Scientist: The target is a DUF218 domain-containing protein from Bacteroidota: MKTIKFLIYIGISWFSIHELYTIFDGIFSQPQKSEFAIIFGNTVNEDGTLSRRLEERVKKGLELYKSNTVEKLFVSGGLGKEGHYEGQKMAEYLIHKGVPANAIFIDDEGNTSWLTALNFKKQFPNCKSVVVVSQFYHITRSKLAFRKIDIDQVSGASPNYFEWRDLYGLFREFFGFYKYYFILSFDH

The starting nanobody is: QVQLVESGGGLVQAGGSLRLSCAASGFTFSIFMEAWYRQAPGKEREWVAAIDPTDDITRYADSVKGRFTISRDNAKNTVYLQMNSLKPEDTAVYYCNVITRRGRYLLDSYWGQGTQVTVSA

Structure prediction before any mutation:
């Protein structure tokens, strides 16, 4: 009985420490000068406009480009429920904001963070530096994915934007992180 | 080789209308986006309107919304800009821009040489 209670306390403590690390890592991430920003997809509305969550994510990537923190943008996201390719709609937004087409690269098949990393590595096998751009709770796992494909310098950036459903995303990221940590290591 | 030929520019009085055309030829890649830009003397080139040929969704700059309409004739591979209720501040060189998607990841951008639109008071 005491041994089971002790193991439960260790588990809760580890979960809490990990979640706090994930929050800190995402909110206080400091993007480093890099070749690419990697922008992960999210909902595109039925009318083809970016959802607020996705728009804030793309604005962060645009900020990195305009400040010369990154040279190029890799936008990754597949077909959403609303009938729009998320990568395509992100690219249209960036072009409208003045980013040259030759600085933007689209991945319409990046349905998971790991697929995005694999597709990026196939296209840019010699790239050594990236900034992953996503909501704060996703930064830690996204950085792990890009380190697993042997990118030397991986930093993160998140928009200053919060929704209450982000707490559910944060909860799920604990399990997503250890899935990536163990399964990707084993498979490779 | 991709060629873009704009036409339909000219001199018009304020309140009038013009229709610009951009005939595209020489490409076999899928079209990602088609757009019109304009550049007034002494100013930076600005985006005016765009169309995504996959879902026909159009976008407009606030300064032209409600007055300009972008459209596409797939059979002729031609993009149009219908400009109504023209104002002197619409005076500019109008450029056609076509962005193609090459393979899975790459975008290529092509520009026309421009057509002059002059709107007199």
């Amino acid at each position: 009985m005491k041994t089971i209670k002790f193991l439960i306390y260790i588990g809760i403590s580890w979960f809490s420490i990990h979640e706090l690390y994930t929050i800190f890592d995402g909110i206080f991430s400091q993007p480093q000068k890099s070749e690419f920003a990697i922008i992960f997809g999210n909902t595109v509305n039925e009318d083809g406009t970016l959802s607020r969550r996705l728009e804030e994510r793309v604005k962060k990537g645009l900020e990195l480009y305009k400040s010369n923190t990154v040279e190029k943008l890799f936008v990754s996201g597949g077909l959403g429920k609303e009938g729009h390719y998320e990568g395509q709609k992100m690219a249209e937004y960036l072009i409208h904001k003045g980013v040259p087409a030759n600085a933007i690269f689209i991945d319409d098949e990046g349905n998971t963070s790991w697929l995005t990393a694999l597709n990026f590595k196939k296209q840019f096998p010699n790239c050594k530096s990236v900034v992953v751009v996503s909501q704060f709770y996703h930064i830690t796992r996204s950085k792990l994915a890009f380190r697993k494909i042997d990118i030397d310098q991986v930093s993160g950036a998140s928009p200053n934007y919060f929704e209450w459903r982000d707490l559910y995303g944060l909860f799920r990221e604990f399990f997503g992180f250890y899935k990536y940590y163990f399964i990707l290591s084993f498979d490779h | 080789q991709v060629q873009l030929v704009e036409s339909g520019g000219g001199l018009v009085q304020a309140g009038g209308s013009l229709r610009l055309s951009c005939a595209a030829s020489g490409f076999t890649f899928s079209i990602f986006m088609e757009a019109w830009y304009r550049q007034a003397p002494g100013k930076e080139r600005e985006w005016v309107a765009a169309i995504d040929p996959t879902d026909d969704i159009t976008r407009y700059a606030d300064s032209v919304k409600g007055r300009f309409t972008i459209s596409r004739d797939n059979a002729k591979n031609t993009v149009y800009l219908q400009m109504n209720s023209l104002k002197p501040e619409d005076t500019a060189v109008y450029y056609c821009n076509v962005i193609t998607r090459r393979g899975r990841y790459l975008l290529d951008s092509y520009w026309g040489q421009g057509t002059q639109v002059t709107v007199s008071a």

Numbering each chain sequentially, where do they meet?

Colleague: Mainly at the target's helix around Q88 to H96 and its strand from I104 to D107. The nanobody's CDR1 rests on the helix, CDR2 meets polar residues at its start, and CDR3 follows the strand. All structures and binding outcomes here come from computation, not experiment.

Scientist: What does I99→L + L107→F in CDR3 do?

Colleague: Predicted affinity decreases sharply. The original side chains cover a hydrophobic patch, target I95, A101, I104 and I106. The mutant has no reliable placement, so poor fit is only an inference, and neither swap can be singled out.

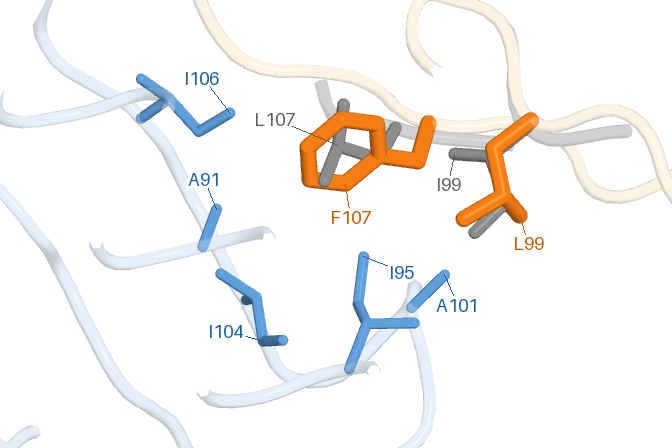
I99→L + L107→F near target I95, A101, I104 and I106, with old side chains gray, new ones orange and target residues blue. Dashes in these pictures mark polar contacts in a single prediction; the discussion ignores those that don't recur across predictions.

Scientist: And L107→Y alone?

Colleague: It is predicted to be very harmful. Again no dependable pose emerges. The patch under leucine may not accommodate a larger ring with a polar hydroxyl.

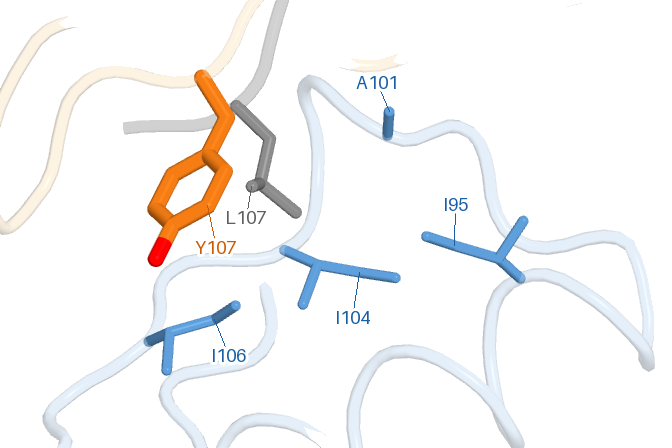
L107→Y laid onto the earlier pose, beside target I95, A101, I104 and I106.

Scientist: How about D55→E in CDR2 + L106→P in CDR3?

Colleague: The modelled interaction gets weaker. Glutamate keeps aspartate's bonds to target H84 and K89, and proline still touches target F105. Although new contacts appear, binder Y105 loses its backbone hydrogen bond to target I106, so proline may distort the loop.

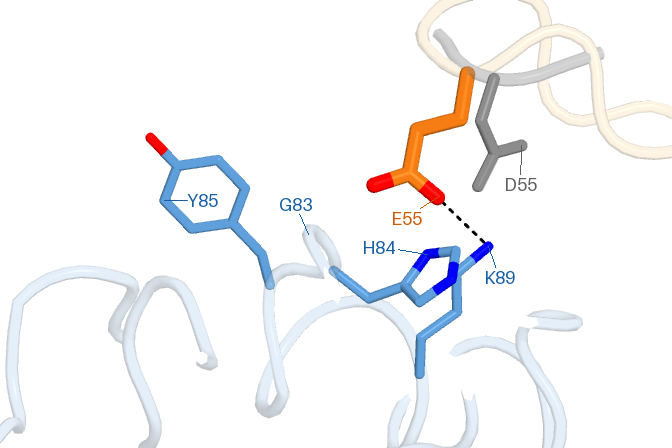
D55→E beside target H84 and K89.

Scientist: F32→Y in CDR1 + I57→V in CDR2?

Colleague: Predicted affinity holds about level. Tyrosine hydrogen-bonds to the backbone of target Q88 and E92 but gives up packing against A91 and E92, perhaps an even trade. Binder position 57 only grazes the target either way. The starting sequence remains the working design.

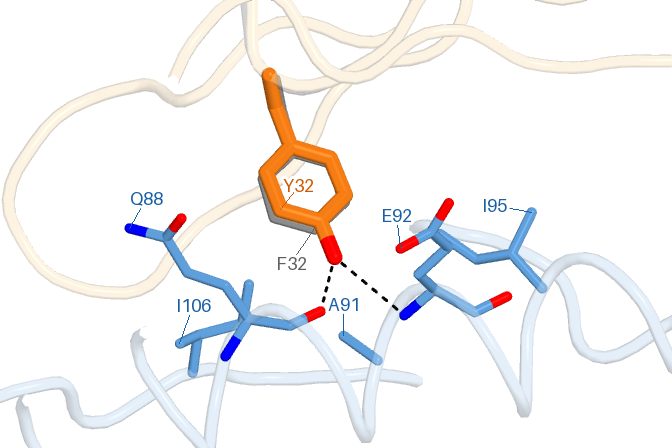
F32→Y among target Q88, A91, E92 and I106.

Scientist: What happens with D52→S in CDR2?

Colleague: The modelled interaction gets stronger, and this becomes the working design. Aspartate forms a salt bridge with target K89 but sits near the negative E92. Serine hydrogen-bonds to target Q88 and E92, and binder T54 gains a bond to that glutamine. Relieving repulsion probably outweighs the lost bridge.

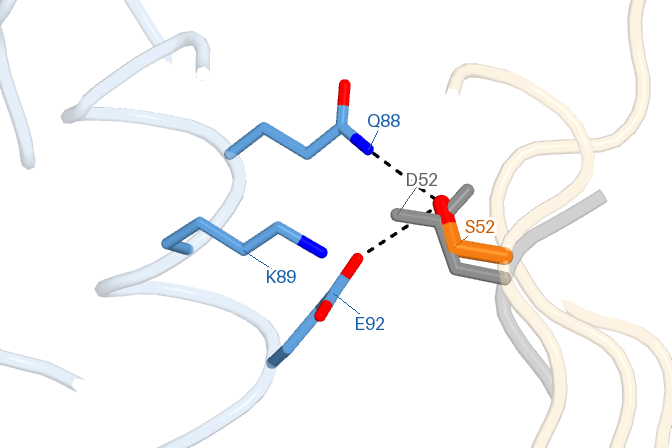
D52→S beside target Q88, K89 and E92.

Scientist: Then S52→I + Y105→L, in CDR2 and CDR3?

Colleague: That pair is predicted to be harmful. Isoleucine touches target E92 but cannot make serine's hydrogen bonds. Leucine keeps the backbone bond to target I106 while shifting from F74 and D107 toward F105 and F124. Either change could be responsible.

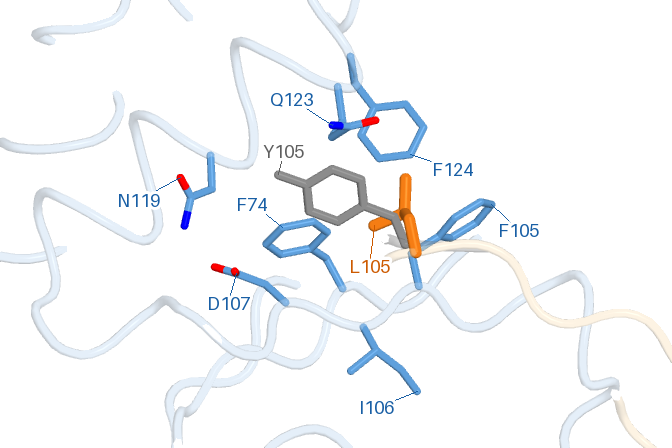
Y105→L among target F74, F105, D107, Q123 and F124.

Scientist: What about I99→Y + S109→T in CDR3?

Colleague: The modelled interaction gets much weaker. Tyrosine touches target I95 and A101 just as isoleucine does, while threonine loses serine's faint contact with that alanine. Binder T54 also loses its bond to target Q88. These changes hardly explain the size of the drop, though the ring may crowd the patch.

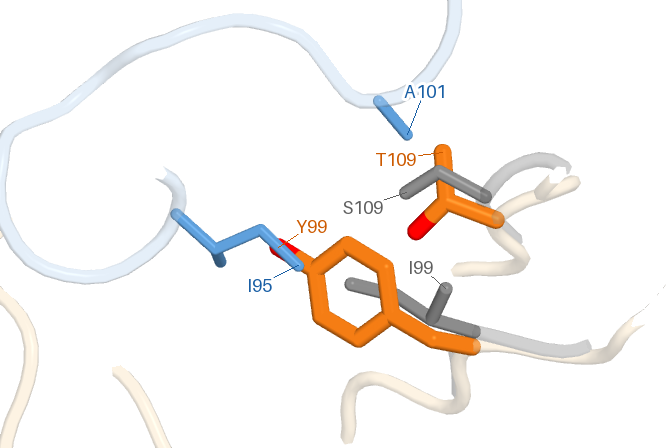
I99→Y + S109→T near target I95 and A101.

Scientist: And F32→I + Y105→K?

Colleague: Predicted affinity decreases steeply. Isoleucine loses phenylalanine's contacts with target E92 and I106. Lysine keeps the backbone bond but loses target F74 and D107. Broad rings seem to cover these surfaces better, although their separate contributions are unknown.

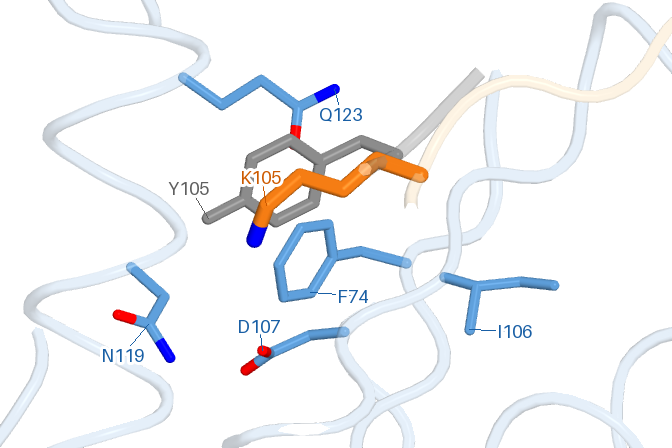
Y105→K near target F74, I106, D107 and Q123.

Scientist: R59→N in CDR2 + S109→Y in CDR3?

Colleague: This mutant is predicted to be very harmful. Asparagine, like arginine, rests against target H96, and tyrosine adds contacts with target V99, P100 and A101. However, binder S52 and T54 lose their hydrogen bonds to the helix, which may cost more than tyrosine adds.

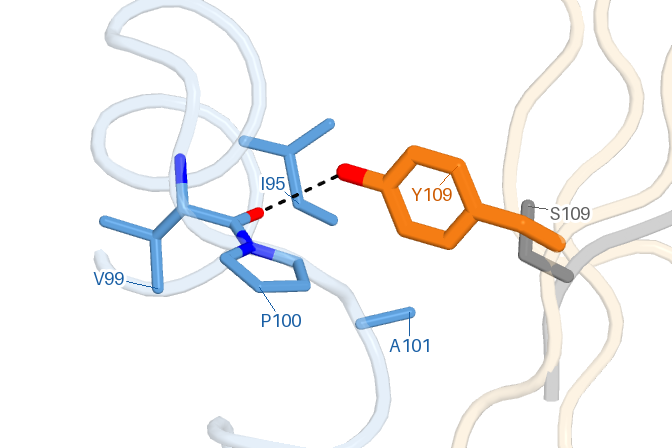
S109→Y beside target V99, P100 and A101.

Scientist: How does M33→L in CDR1 + T54→R in CDR2 fare?

Colleague: Predicted affinity increases, and both swaps join the working design. Leucine keeps methionine's packing against target E92 and I95. Arginine retains the bond to target Q88, and its longer, positive side chain reaches target Y85 and forms a salt bridge with target D108. That is a plausible source of the gain, but neither swap is tested alone.

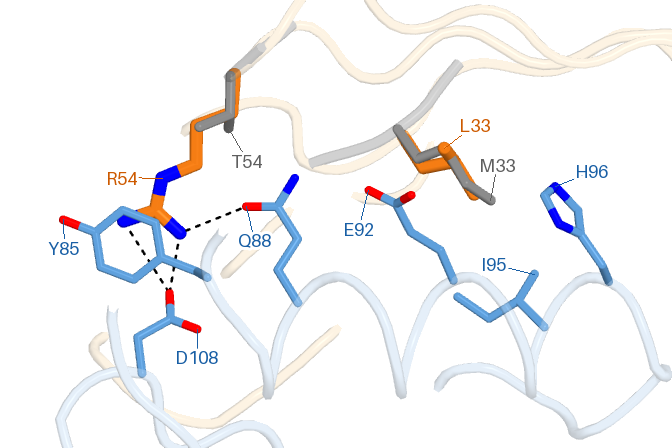
M33→L + T54→R with target Y85, Q88, E92, I95 and D108.

Scientist: What does L107→P do?

Colleague: The modelled interaction gets far weaker, with no trustworthy pose. Proline restricts the backbone and probably cannot fill leucine's place against target A101, I104 and I106.

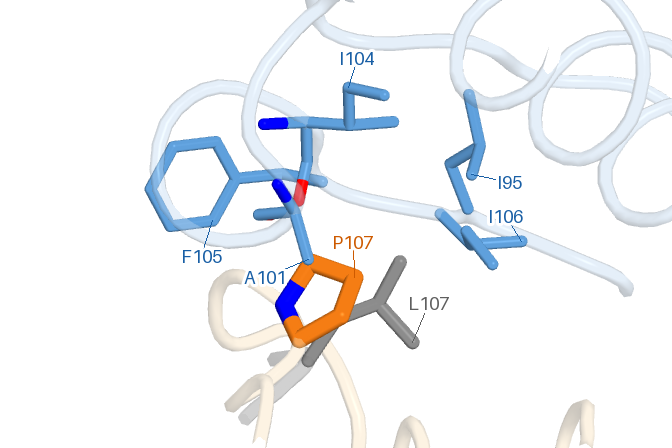
L107→P laid onto the earlier pose, near target A101, I104 and I106.

Scientist: And R104→P, also in CDR3?

Colleague: It is predicted to be harmless, though it brings no gain and is not kept. Arginine's salt bridge to target E109 disappears, and proline merely brushes target I106. That bridge apparently contributes little.

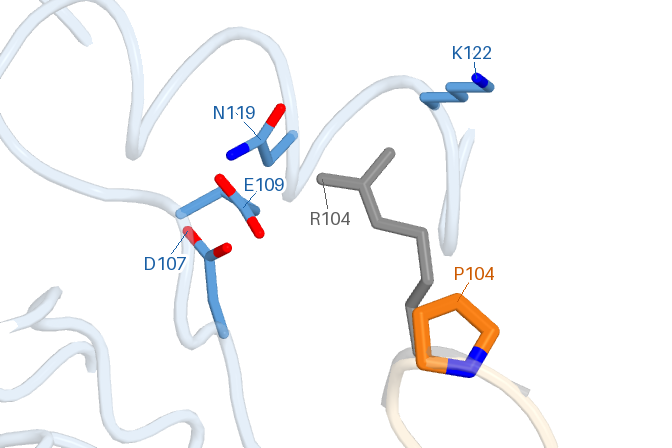
R104→P near target D107, E109 and K122.

Scientist: R104→K instead?

Colleague: Predicted affinity is essentially unchanged. Lysine preserves the positive charge and the bridge to target E109, and the working design keeps arginine.

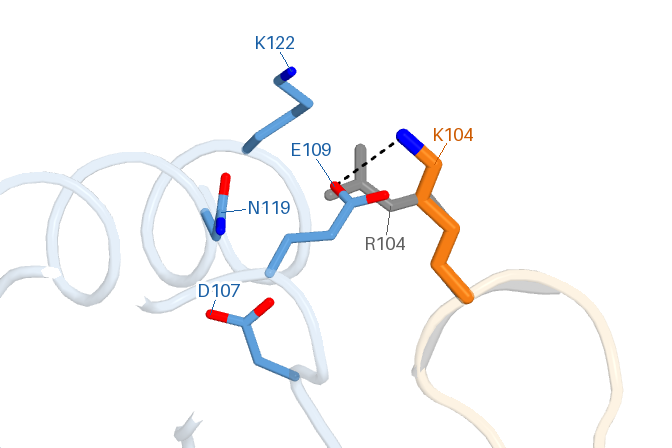
R104→K near target D107, E109 and K122.

Scientist: What about I99→V + L106→S in CDR3?

Colleague: The pair is predicted to be helpful and enters the working design. Valine keeps target I95 but no longer reaches A101, serine touches target F105 as leucine does, and binder F32 gains contact with target I95. Smaller side chains may let the loops settle, though the credit cannot be divided.

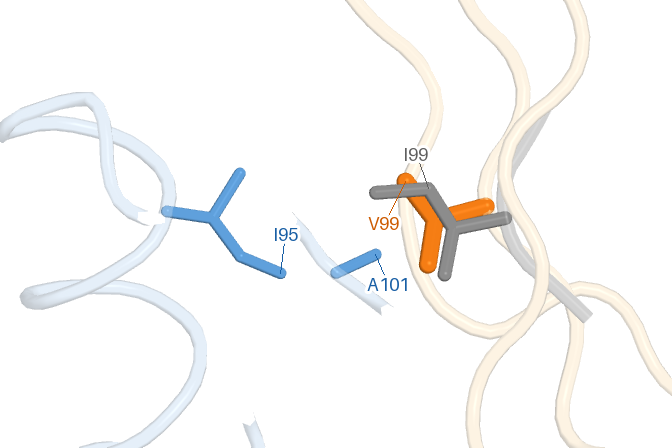
I99→V beside target I95 and A101.

Scientist: And the neighboring T100→V?

Colleague: The modelled interaction stays about the same, so threonine remains. Neither side chain touches the target consistently.

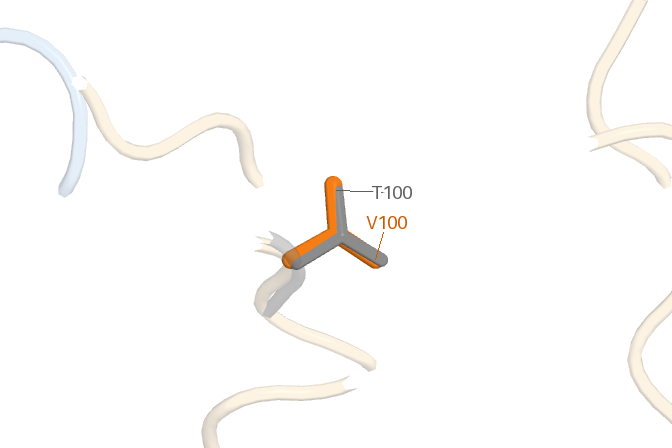
T100→V, with no target residue close enough to draw.

Scientist: R104→K + D108→E in the binder's CDR3?

Colleague: They are predicted to be harmless, without earning a place. Both preserve charge: lysine still pairs with target E109, and either acid only skims target A101.

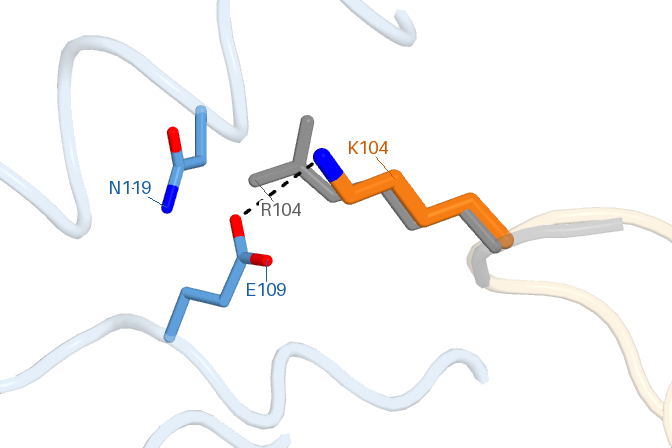
R104→K beside target E109 and N119.

Scientist: How about R104→K + S109→G?

Colleague: Predicted affinity hardly moves, and neither is kept. Lysine holds the bridge and avoids arginine's closeness to the positive target K122, with no evident benefit. Glycine, like serine, scarcely reaches target A101.

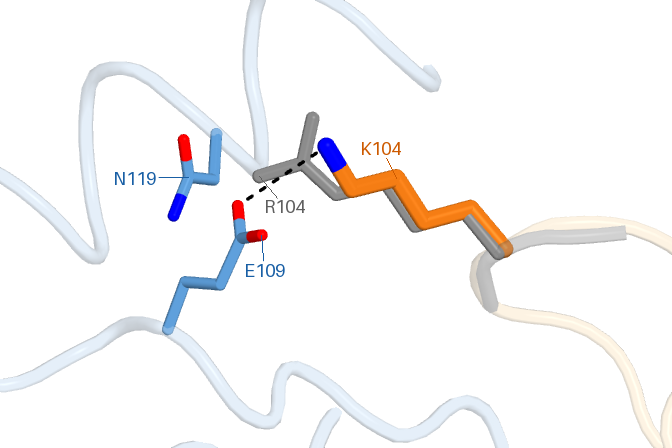
R104→K with target E109 and N119.

Scientist: And S109→G by itself?

Colleague: The modelled interaction is again about the same. Contact with target A101 stays marginal, suggesting that serine's hydroxyl matters little.

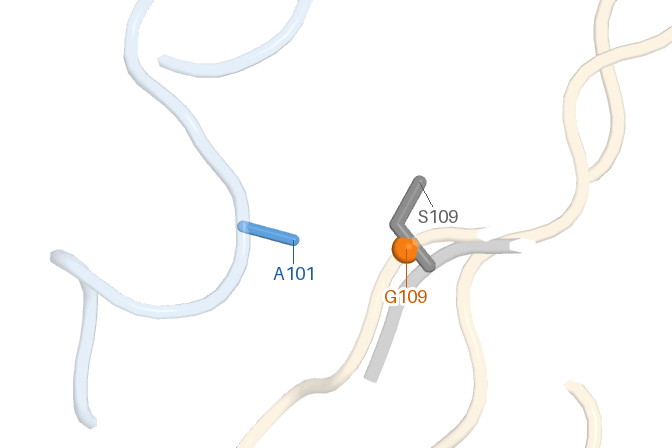
S109→G near target A101.

Scientist: Which design comes out best overall?

Colleague: The one carrying M33→L + D52→S + T54→R + I99→V + L106→S. Its interface is confidently modelled, and its predicted affinity is far above the starting nanobody's: QVQLVESGGGLVQAGGSLRLSCAASGFTFSIFLEAWYRQAPGKEREWVAAISPRDDITRYADSVKGRFTISRDNAKNTVYLQMNSLKPEDTAVYYCNVVTRRGRYSLDSYWGQGTQVTVSA

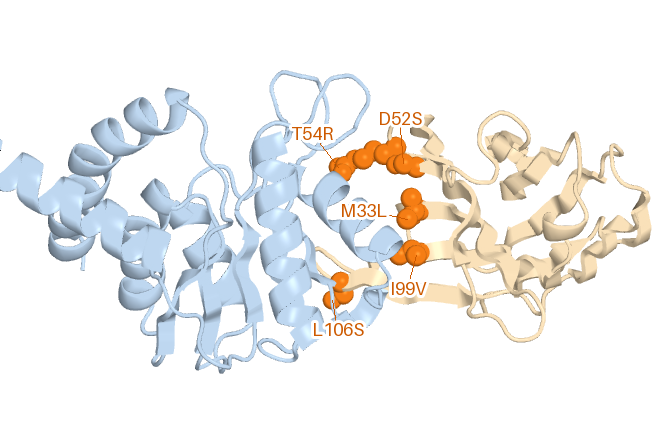
The final complex, with the target pale blue, the binder pale orange and changed side chains as orange spheres.

Scientist: So what does this target want from a binder?

Colleague: The predictions favor modestly sized aliphatic side chains over the hydrophobic patch: leucine at binder position 107, and valine at 99 together with serine at 106. They favor keeping binder F32 and Y105 aromatic, with the latter's backbone bonded to target I106, and a hydrophobic residue at 33 against the helix.

In CDR2, they favor a small, neutral hydrogen-bonding residue at 52, arginine at 54 reaching target D108, and an acid at 55 facing target K89. Binder positions 100, 104 and 108 tolerate the swaps tried, and 109 accepts glycine.

The clearest things to avoid are aromatic rings or proline at binder position 107 and a negative charge at 52, beside target E92. On the less certain evidence of paired swaps, the predictions also disfavor isoleucine at 52, proline at 106 and tyrosine at 99 or 109.